The target was a bacterial addiction module antidote protein, the antitoxin of a toxin–antitoxin pair. The site was a largely helical surface in its N-terminal half, with aliphatic and aromatic side chains interspersed with polar and charged ones. The binder was a nanobody.

Target sequence: MNIKKILKNTGDYKANLFRRIQNPCFSKIYLETAFEEYQKDGDTKPLLLAMRDVAEAQGGIGKLAKKTSINRQHLYDVLANKHNPKLDNWLNILSALGFKIKLERATN

Starting nanobody: EVQLVESGGGVVQPGGSLRLSCAASGSSIDIYNMYWYRQAAGIERELIATIYTEGKIKYVDSVKGRFTISRDNSENTMYLQMNSLRAEDTGLYYCAAIRFLGTVVSEYWGQGTLVTVSS

All structures and outcomes here were predicted by computation, and none was tested at the bench. Residues are numbered sequentially along each chain, not by an antibody scheme.

## Round 1: E107F

Glu107, in the binder's CDR3, lay against target Ile3. The swap to phenylalanine was a predicted improvement and was kept. Phe107 reached both Ile3 and Ile6 of the target, and a nonpolar ring probably suited this pair better than a carboxylate.

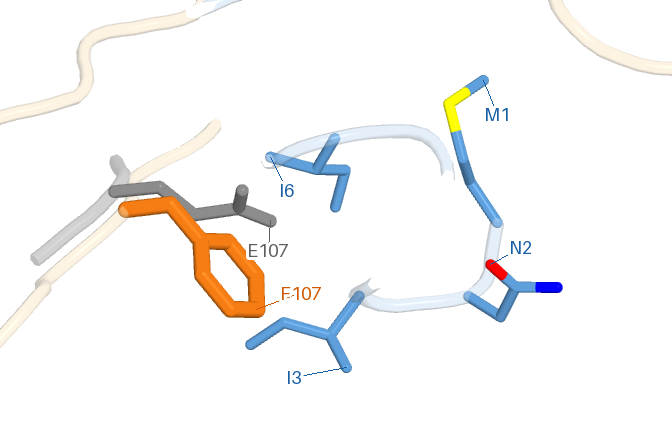
E107F beside target Ile3 and Ile6, with the old side chain gray, the new one orange and target residues blue. Throughout, dashed lines are the polar contacts of just the one model drawn; some don't hold up in repeat predictions, and the text doesn't count them.

## Round 2: G102F

The backbone of CDR3 Gly102 hydrogen-bonded to target Lys14, Tyr30 and Asp53. With phenylalanine there, predicted affinity was severely compromised, and glycine stayed. The variant could not be placed reliably, perhaps because the loop ran too close to the target to fit a ring.

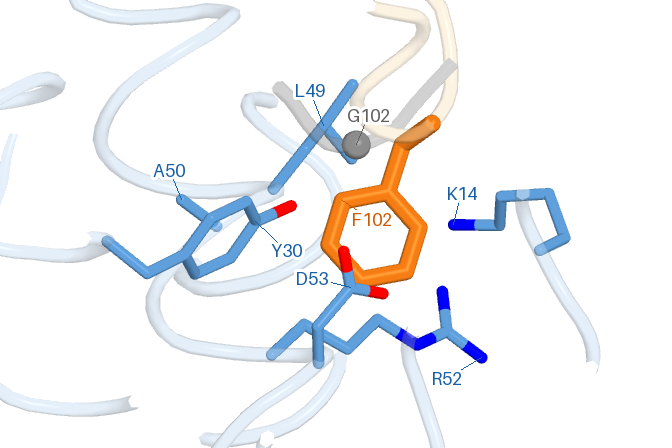
G102F laid onto the earlier pose, near target Lys14, Tyr30 and Asp53.

## Round 3: N33I

CDR1 Asn33 hydrogen-bonded to the backbone of target Thr10 and rested on target Tyr13. The isoleucine variant was predicted to outperform the best design so far and replaced it. Ile33 only grazed Thr10, but binder Tyr35 and Tyr52 gained hydrogen bonds to that target residue, so the benefit may have been indirect.

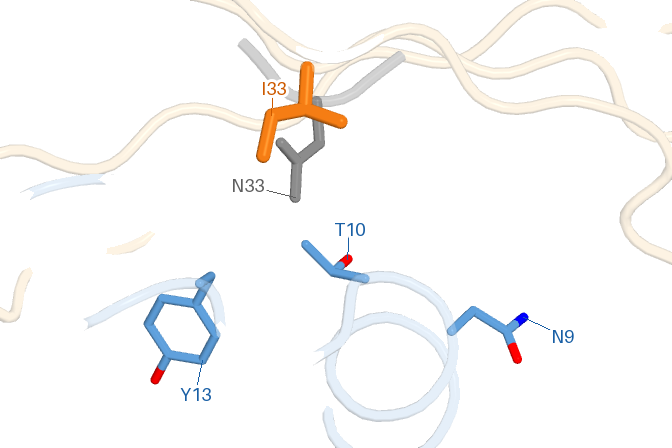
N33I with target Asn9, Thr10 and Tyr13.

## Round 4: I98M

CDR3 Ile98 brushed target Ile6, Leu7 and Thr10. Methionine was a neutral change in the prediction and was not kept. Met98 sat more firmly on target Leu7 and Thr10, but the closer contact brought no evident advantage.

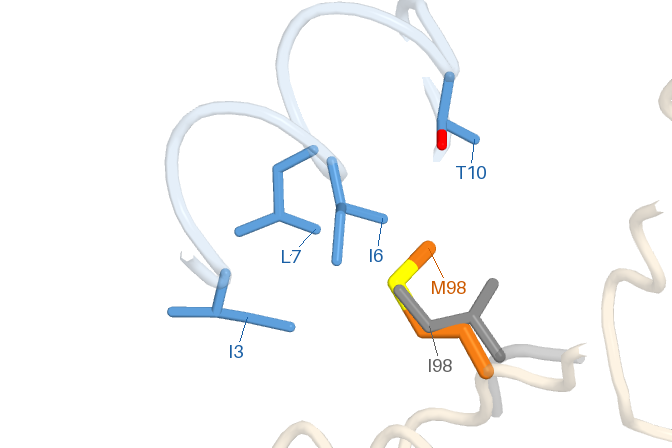
I98M with target Ile6, Leu7 and Thr10.

## Round 5: I98E

Binder Ile98, still in light contact with those residues, was next swapped for glutamate. Predicted affinity fell sharply, and the swap was dropped. No dependable pose emerged; burying a charge beside target Ile6 and Leu7 would probably be costly.

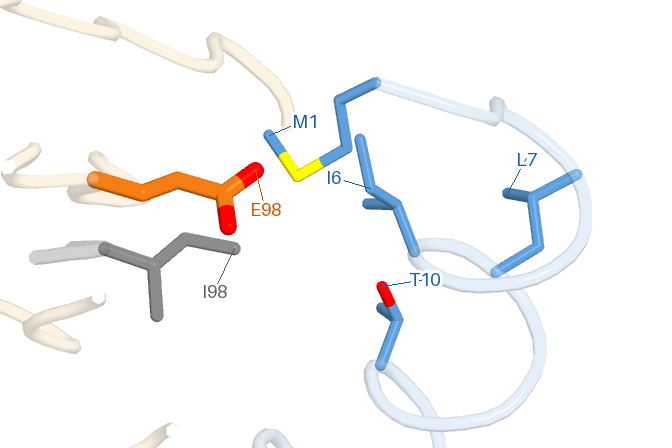
I98E with target Met1, Ile6, Leu7 and Thr10.

## Round 6: I31F

CDR1 Ile31 nestled against target Phe26, Tyr30 and Thr33. The phenylalanine variant was predicted to fall far short of the best design so far and was set aside. Its binding mode was unresolved. The ring may have been too large or rigid for the space beside the target's aromatics.

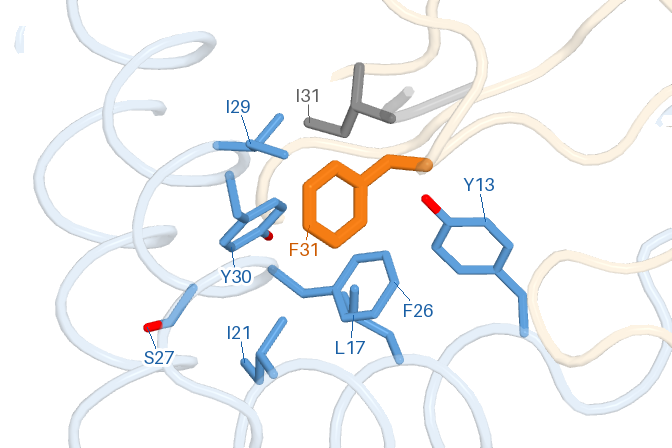
I31F with target Phe26, Ile29 and Tyr30.

## Round 7: R99Q, F100L, L101F

In CDR3, Arg99 formed a salt bridge with target Glu37, Phe100 touched target Leu7 and Tyr13, and Leu101 met target Tyr30, Ala34 and Pro46. Swapping all three was a large predicted setback, and none was kept. With no trustworthy pose, the loss of charge could not be separated from the reshaping of the two hydrophobic side chains.

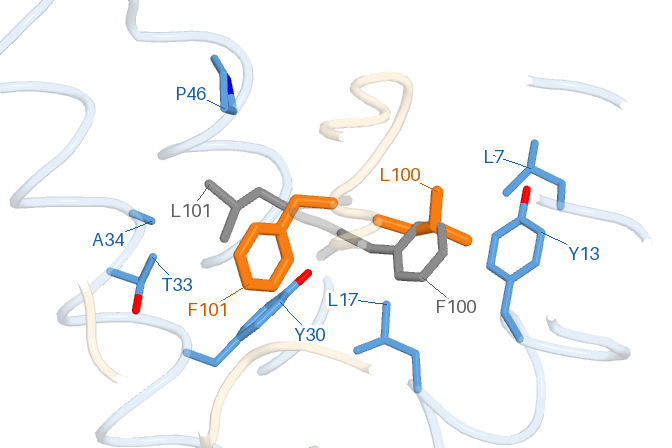
F100L and L101F laid onto the earlier pose, near target Leu7, Tyr13, Tyr30 and Ala34.

## Round 8: L101I

Binder Leu101, against target Tyr30, Ala34 and Pro46, became isoleucine. Predicted affinity improved, and the swap was carried forward. Ile101 traded target Pro46 for Thr33 while retaining the other contacts. Branching nearer the backbone may have fitted this helix better, although backbone hydrogen bonds from binder Glu1 to target Glu37 and from binder Gly102 to target Asp53 were lost.

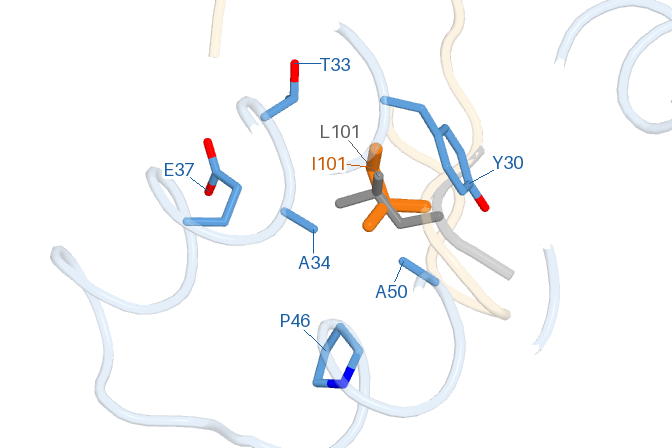
L101I with target Tyr30, Thr33, Ala34 and Pro46.

## Round 9: I33V, E54R, F107H

Binder Ile33 skimmed target Thr10 and Asn16, CDR2 Glu54 hydrogen-bonded to target Asn16 and lay against target Arg20, and binder Phe107 touched target Ile6. The triple variant greatly underperformed the best design so far in the prediction and was discarded.

The nanobody docked differently, with its Val33 on target Thr33, its Arg54 hydrogen-bonded to target Glu36 and Gln39, and its His107 at target Arg20 and Phe26. Reversing the charge beside Arg20 might have disfavored the original pose, but no swap was isolated.

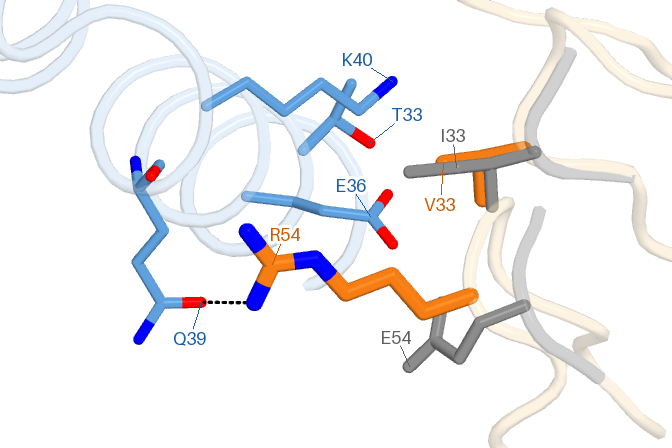
E54R and I33V with the old binder laid onto the new pose, near target Thr33, Glu36 and Gln39.

## Round 10: D30A, E54Q, F100Y

CDR1 Asp30 touched target Ile29, binder Glu54 engaged target Asn16 and Arg20, and binder Phe100 sat on target Leu7 and Tyr13. Together the swaps were a major predicted setback and were not kept.

All three positions retained their packing partners, and Tyr100 added a backbone hydrogen bond to target Tyr13. However, Gln54 lacked the bond to target Asn16, and binder Tyr35, Tyr37 and Tyr52 lost theirs to target Asn9 and Thr10. Those losses may have contributed, though each swap's share was unclear.

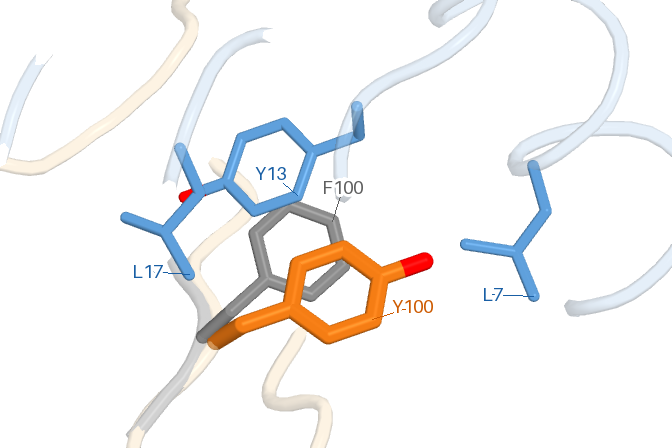
F100Y with target Leu7, Tyr13 and Leu17.

## Round 11: I31L

Binder Ile31 now contacted target Phe26, Ile29, Tyr30 and Thr33. Predicted affinity was essentially unaltered with leucine, so isoleucine stayed. Leu31 met the same residues, suggesting that this patch accepted another aliphatic side chain of the same size.

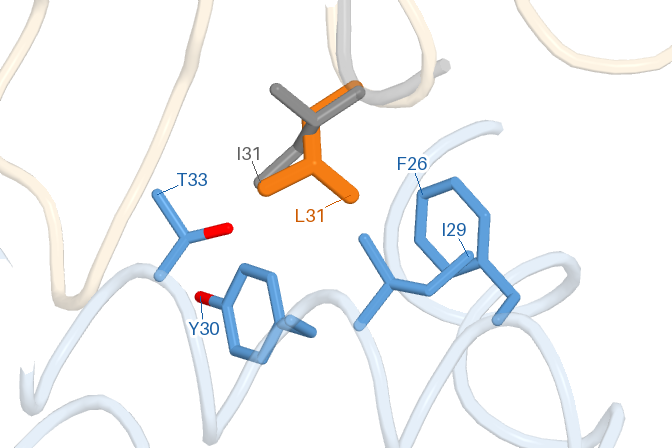
I31L with target Phe26, Ile29, Tyr30 and Thr33.

## Round 12: I98L

Binder Ile98 lay just within reach of target Ile3, Ile6 and Leu7. The leucine variant was predicted to underperform the best design so far and was dropped. Leu98 pressed on target Leu7 and Thr10, as the neutral methionine had, so the contacts did not explain the decline.

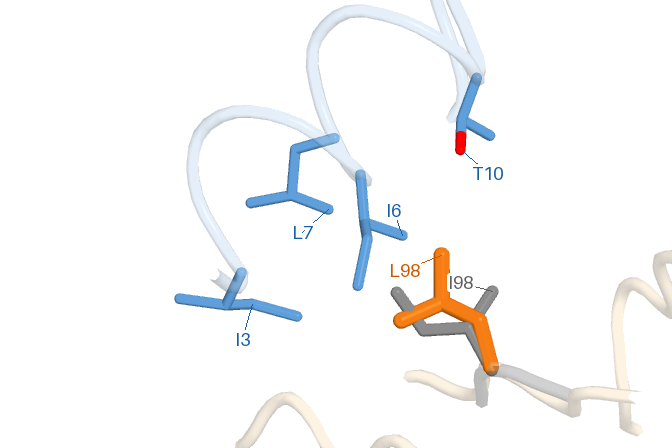
I98L with target Ile3, Ile6, Leu7 and Thr10.

## Round 13: F107I

Binder Phe107 rested on target Ile6. Isoleucine was a predicted setback, and the ring stayed. Ile107 touched target Ile3 and Ile6, and other binder residues gained contacts there too. The flat ring may have offered a better fit, but the contacts alone did not show why.

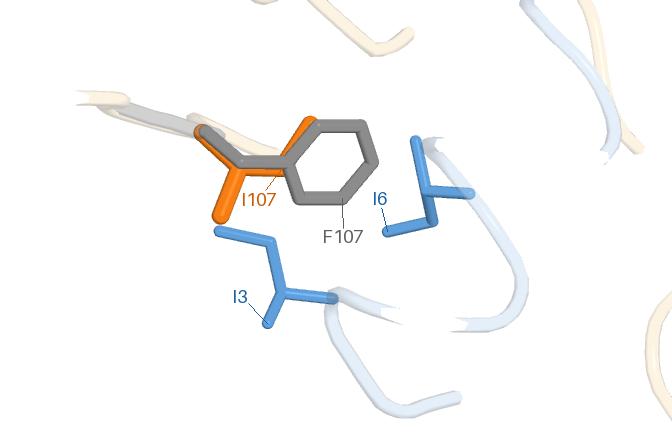
F107I with target Ile3 and Ile6.

## Round 14: I101R

Binder Ile101 sat against target Tyr30, Thr33 and Ala34. Arginine badly compromised predicted affinity and was rejected. The complex could not be modelled with confidence; a long, charged side chain was probably a poor match for this mostly nonpolar spot.

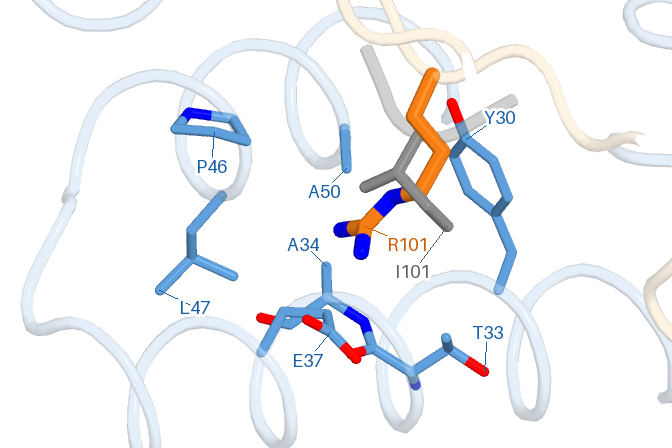
I101R laid onto the earlier pose, near target Tyr30, Thr33, Ala34 and Glu37.

## Round 15: F100Y

Binder Phe100, on target Leu7 and Tyr13, became tyrosine, this time alone. The variant was predicted to trail the best design so far by a wide margin and was not kept. Tyr100 held on to target Tyr13 but lost Leu7, possibly because the hydroxyl was hard to accommodate. This swap could have been enough to account for round 10.

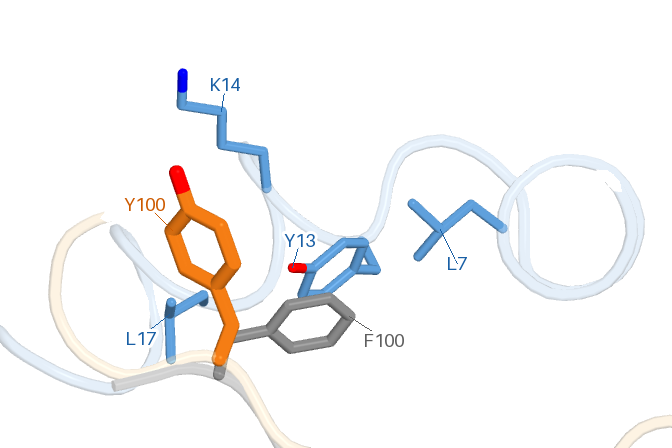
F100Y with target Leu7, Tyr13, Lys14 and Leu17.

## Round 16: D30S, I31L, E54S

Binder Asp30 touched target Ile29, binder Ile31 lay in the patch around target Phe26 and Tyr30, and binder Glu54 met target Asn16 and Arg20. The combination was a severe predicted setback and was discarded. It gave no reliable pose. Since I31L alone had been neutral, one or both serines were the likelier cause.

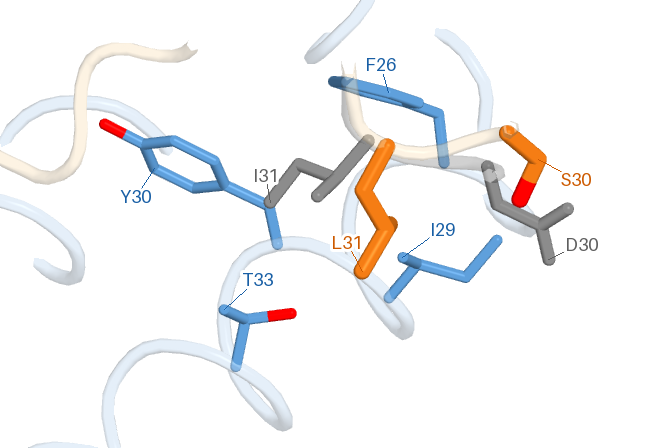
I31L and D30S laid onto the earlier pose, near target Phe26, Ile29 and Tyr30.

## Round 17: G102F

Binder Gly102, whose backbone now hydrogen-bonded only to target Tyr30, was again swapped for phenylalanine. Predicted affinity dropped steeply, and glycine remained. As in round 2, the placement was uncertain, consistent with too little room for a ring.

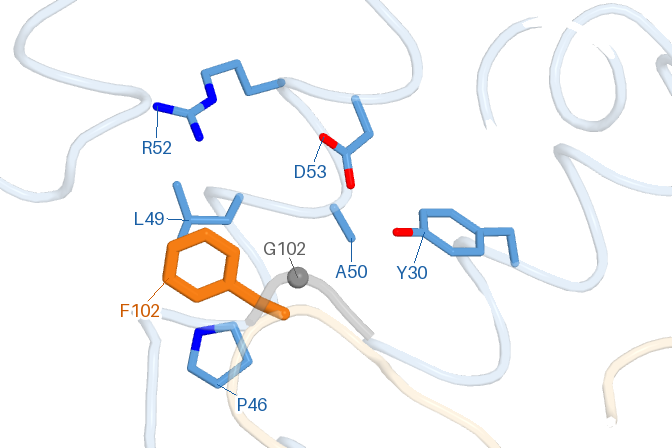
G102F with target Tyr30, Leu49, Ala50 and Asp53.

## Round 18: I31L, I101L, T103G

Binder Ile31 contacted target Phe26, Ile29, Tyr30 and Thr33, binder Ile101 met target Tyr30, Thr33 and Ala34, and CDR3 Thr103 leaned on target Leu49. The triple variant was predicted to outperform the best design so far, and all three swaps were kept.

Both leucines preserved their predecessors' contacts, while Gly103 made no lasting contact with the target. I31L had been neutral, and I101L reversed an earlier gain, so glycine may have helped by relaxing the loop. It was never tried alone, however, and the gain belonged to the combination.

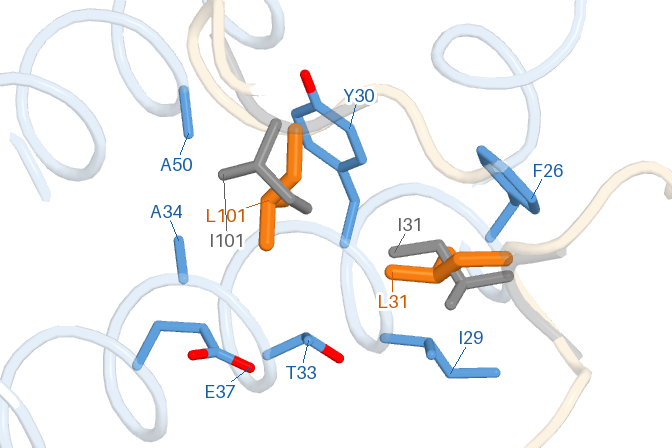
I101L and I31L with target Phe26, Tyr30, Thr33 and Ala34.

## The best design and what the target favored

The round 18 variant was the best overall and was predicted to be far better than the start, from which it differed by I31L, N33I, T103G and E107F.

Final nanobody: EVQLVESGGGVVQPGGSLRLSCAASGSSIDLYIMYWYRQAAGIERELIATIYTEGKIKYVDSVKGRFTISRDNSENTMYLQMNSLRAEDTGLYYCAAIRFLGGVVSFYWGQGTLVTVSS

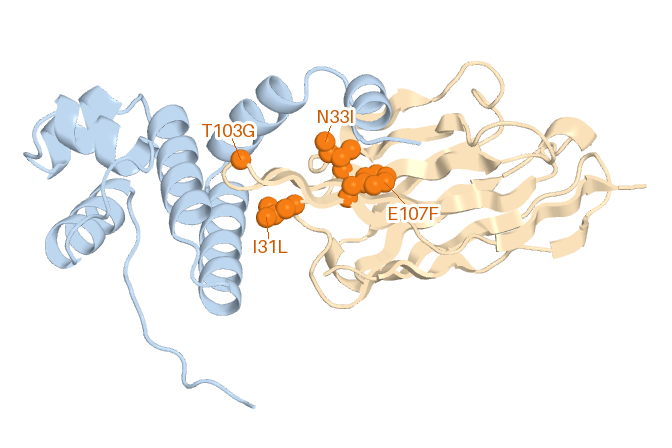
The final complex, with the target pale blue, the binder pale orange and side chains that differ from the start as orange spheres.

The predictions favored a close-fitting hydrophobic center. On the binder, this meant Phe100 against target Leu7 and Tyr13, Phe107 against target Ile3 and Ile6, and leucine or isoleucine at positions 31 and 101 around target Tyr30 and Thr33. Binder Gly102 supplied a backbone hydrogen bond to target Tyr30. Isoleucine was preferred to asparagine at binder position 33, isoleucine or methionine suited 98 better than leucine, and Gly103 was supported only in combination.

Polar contacts completed the confidently modelled interface. Binder Glu44, Glu54 and Arg99 formed salt bridges with target Lys5, Arg20 and Glu37, respectively, and binder Tyr35, Tyr37 and Tyr52 hydrogen-bonded to target Asn9 or Thr10. None was swapped alone, although every combination that altered Glu54 or Arg99 fared much worse.

The predictions argued most clearly against glutamate at binder position 98, arginine at 101, phenylalanine at 31 or 102, and tyrosine at 100. They favored keeping the center uncharged and matched in shape, since extra contacts alone did not reliably help.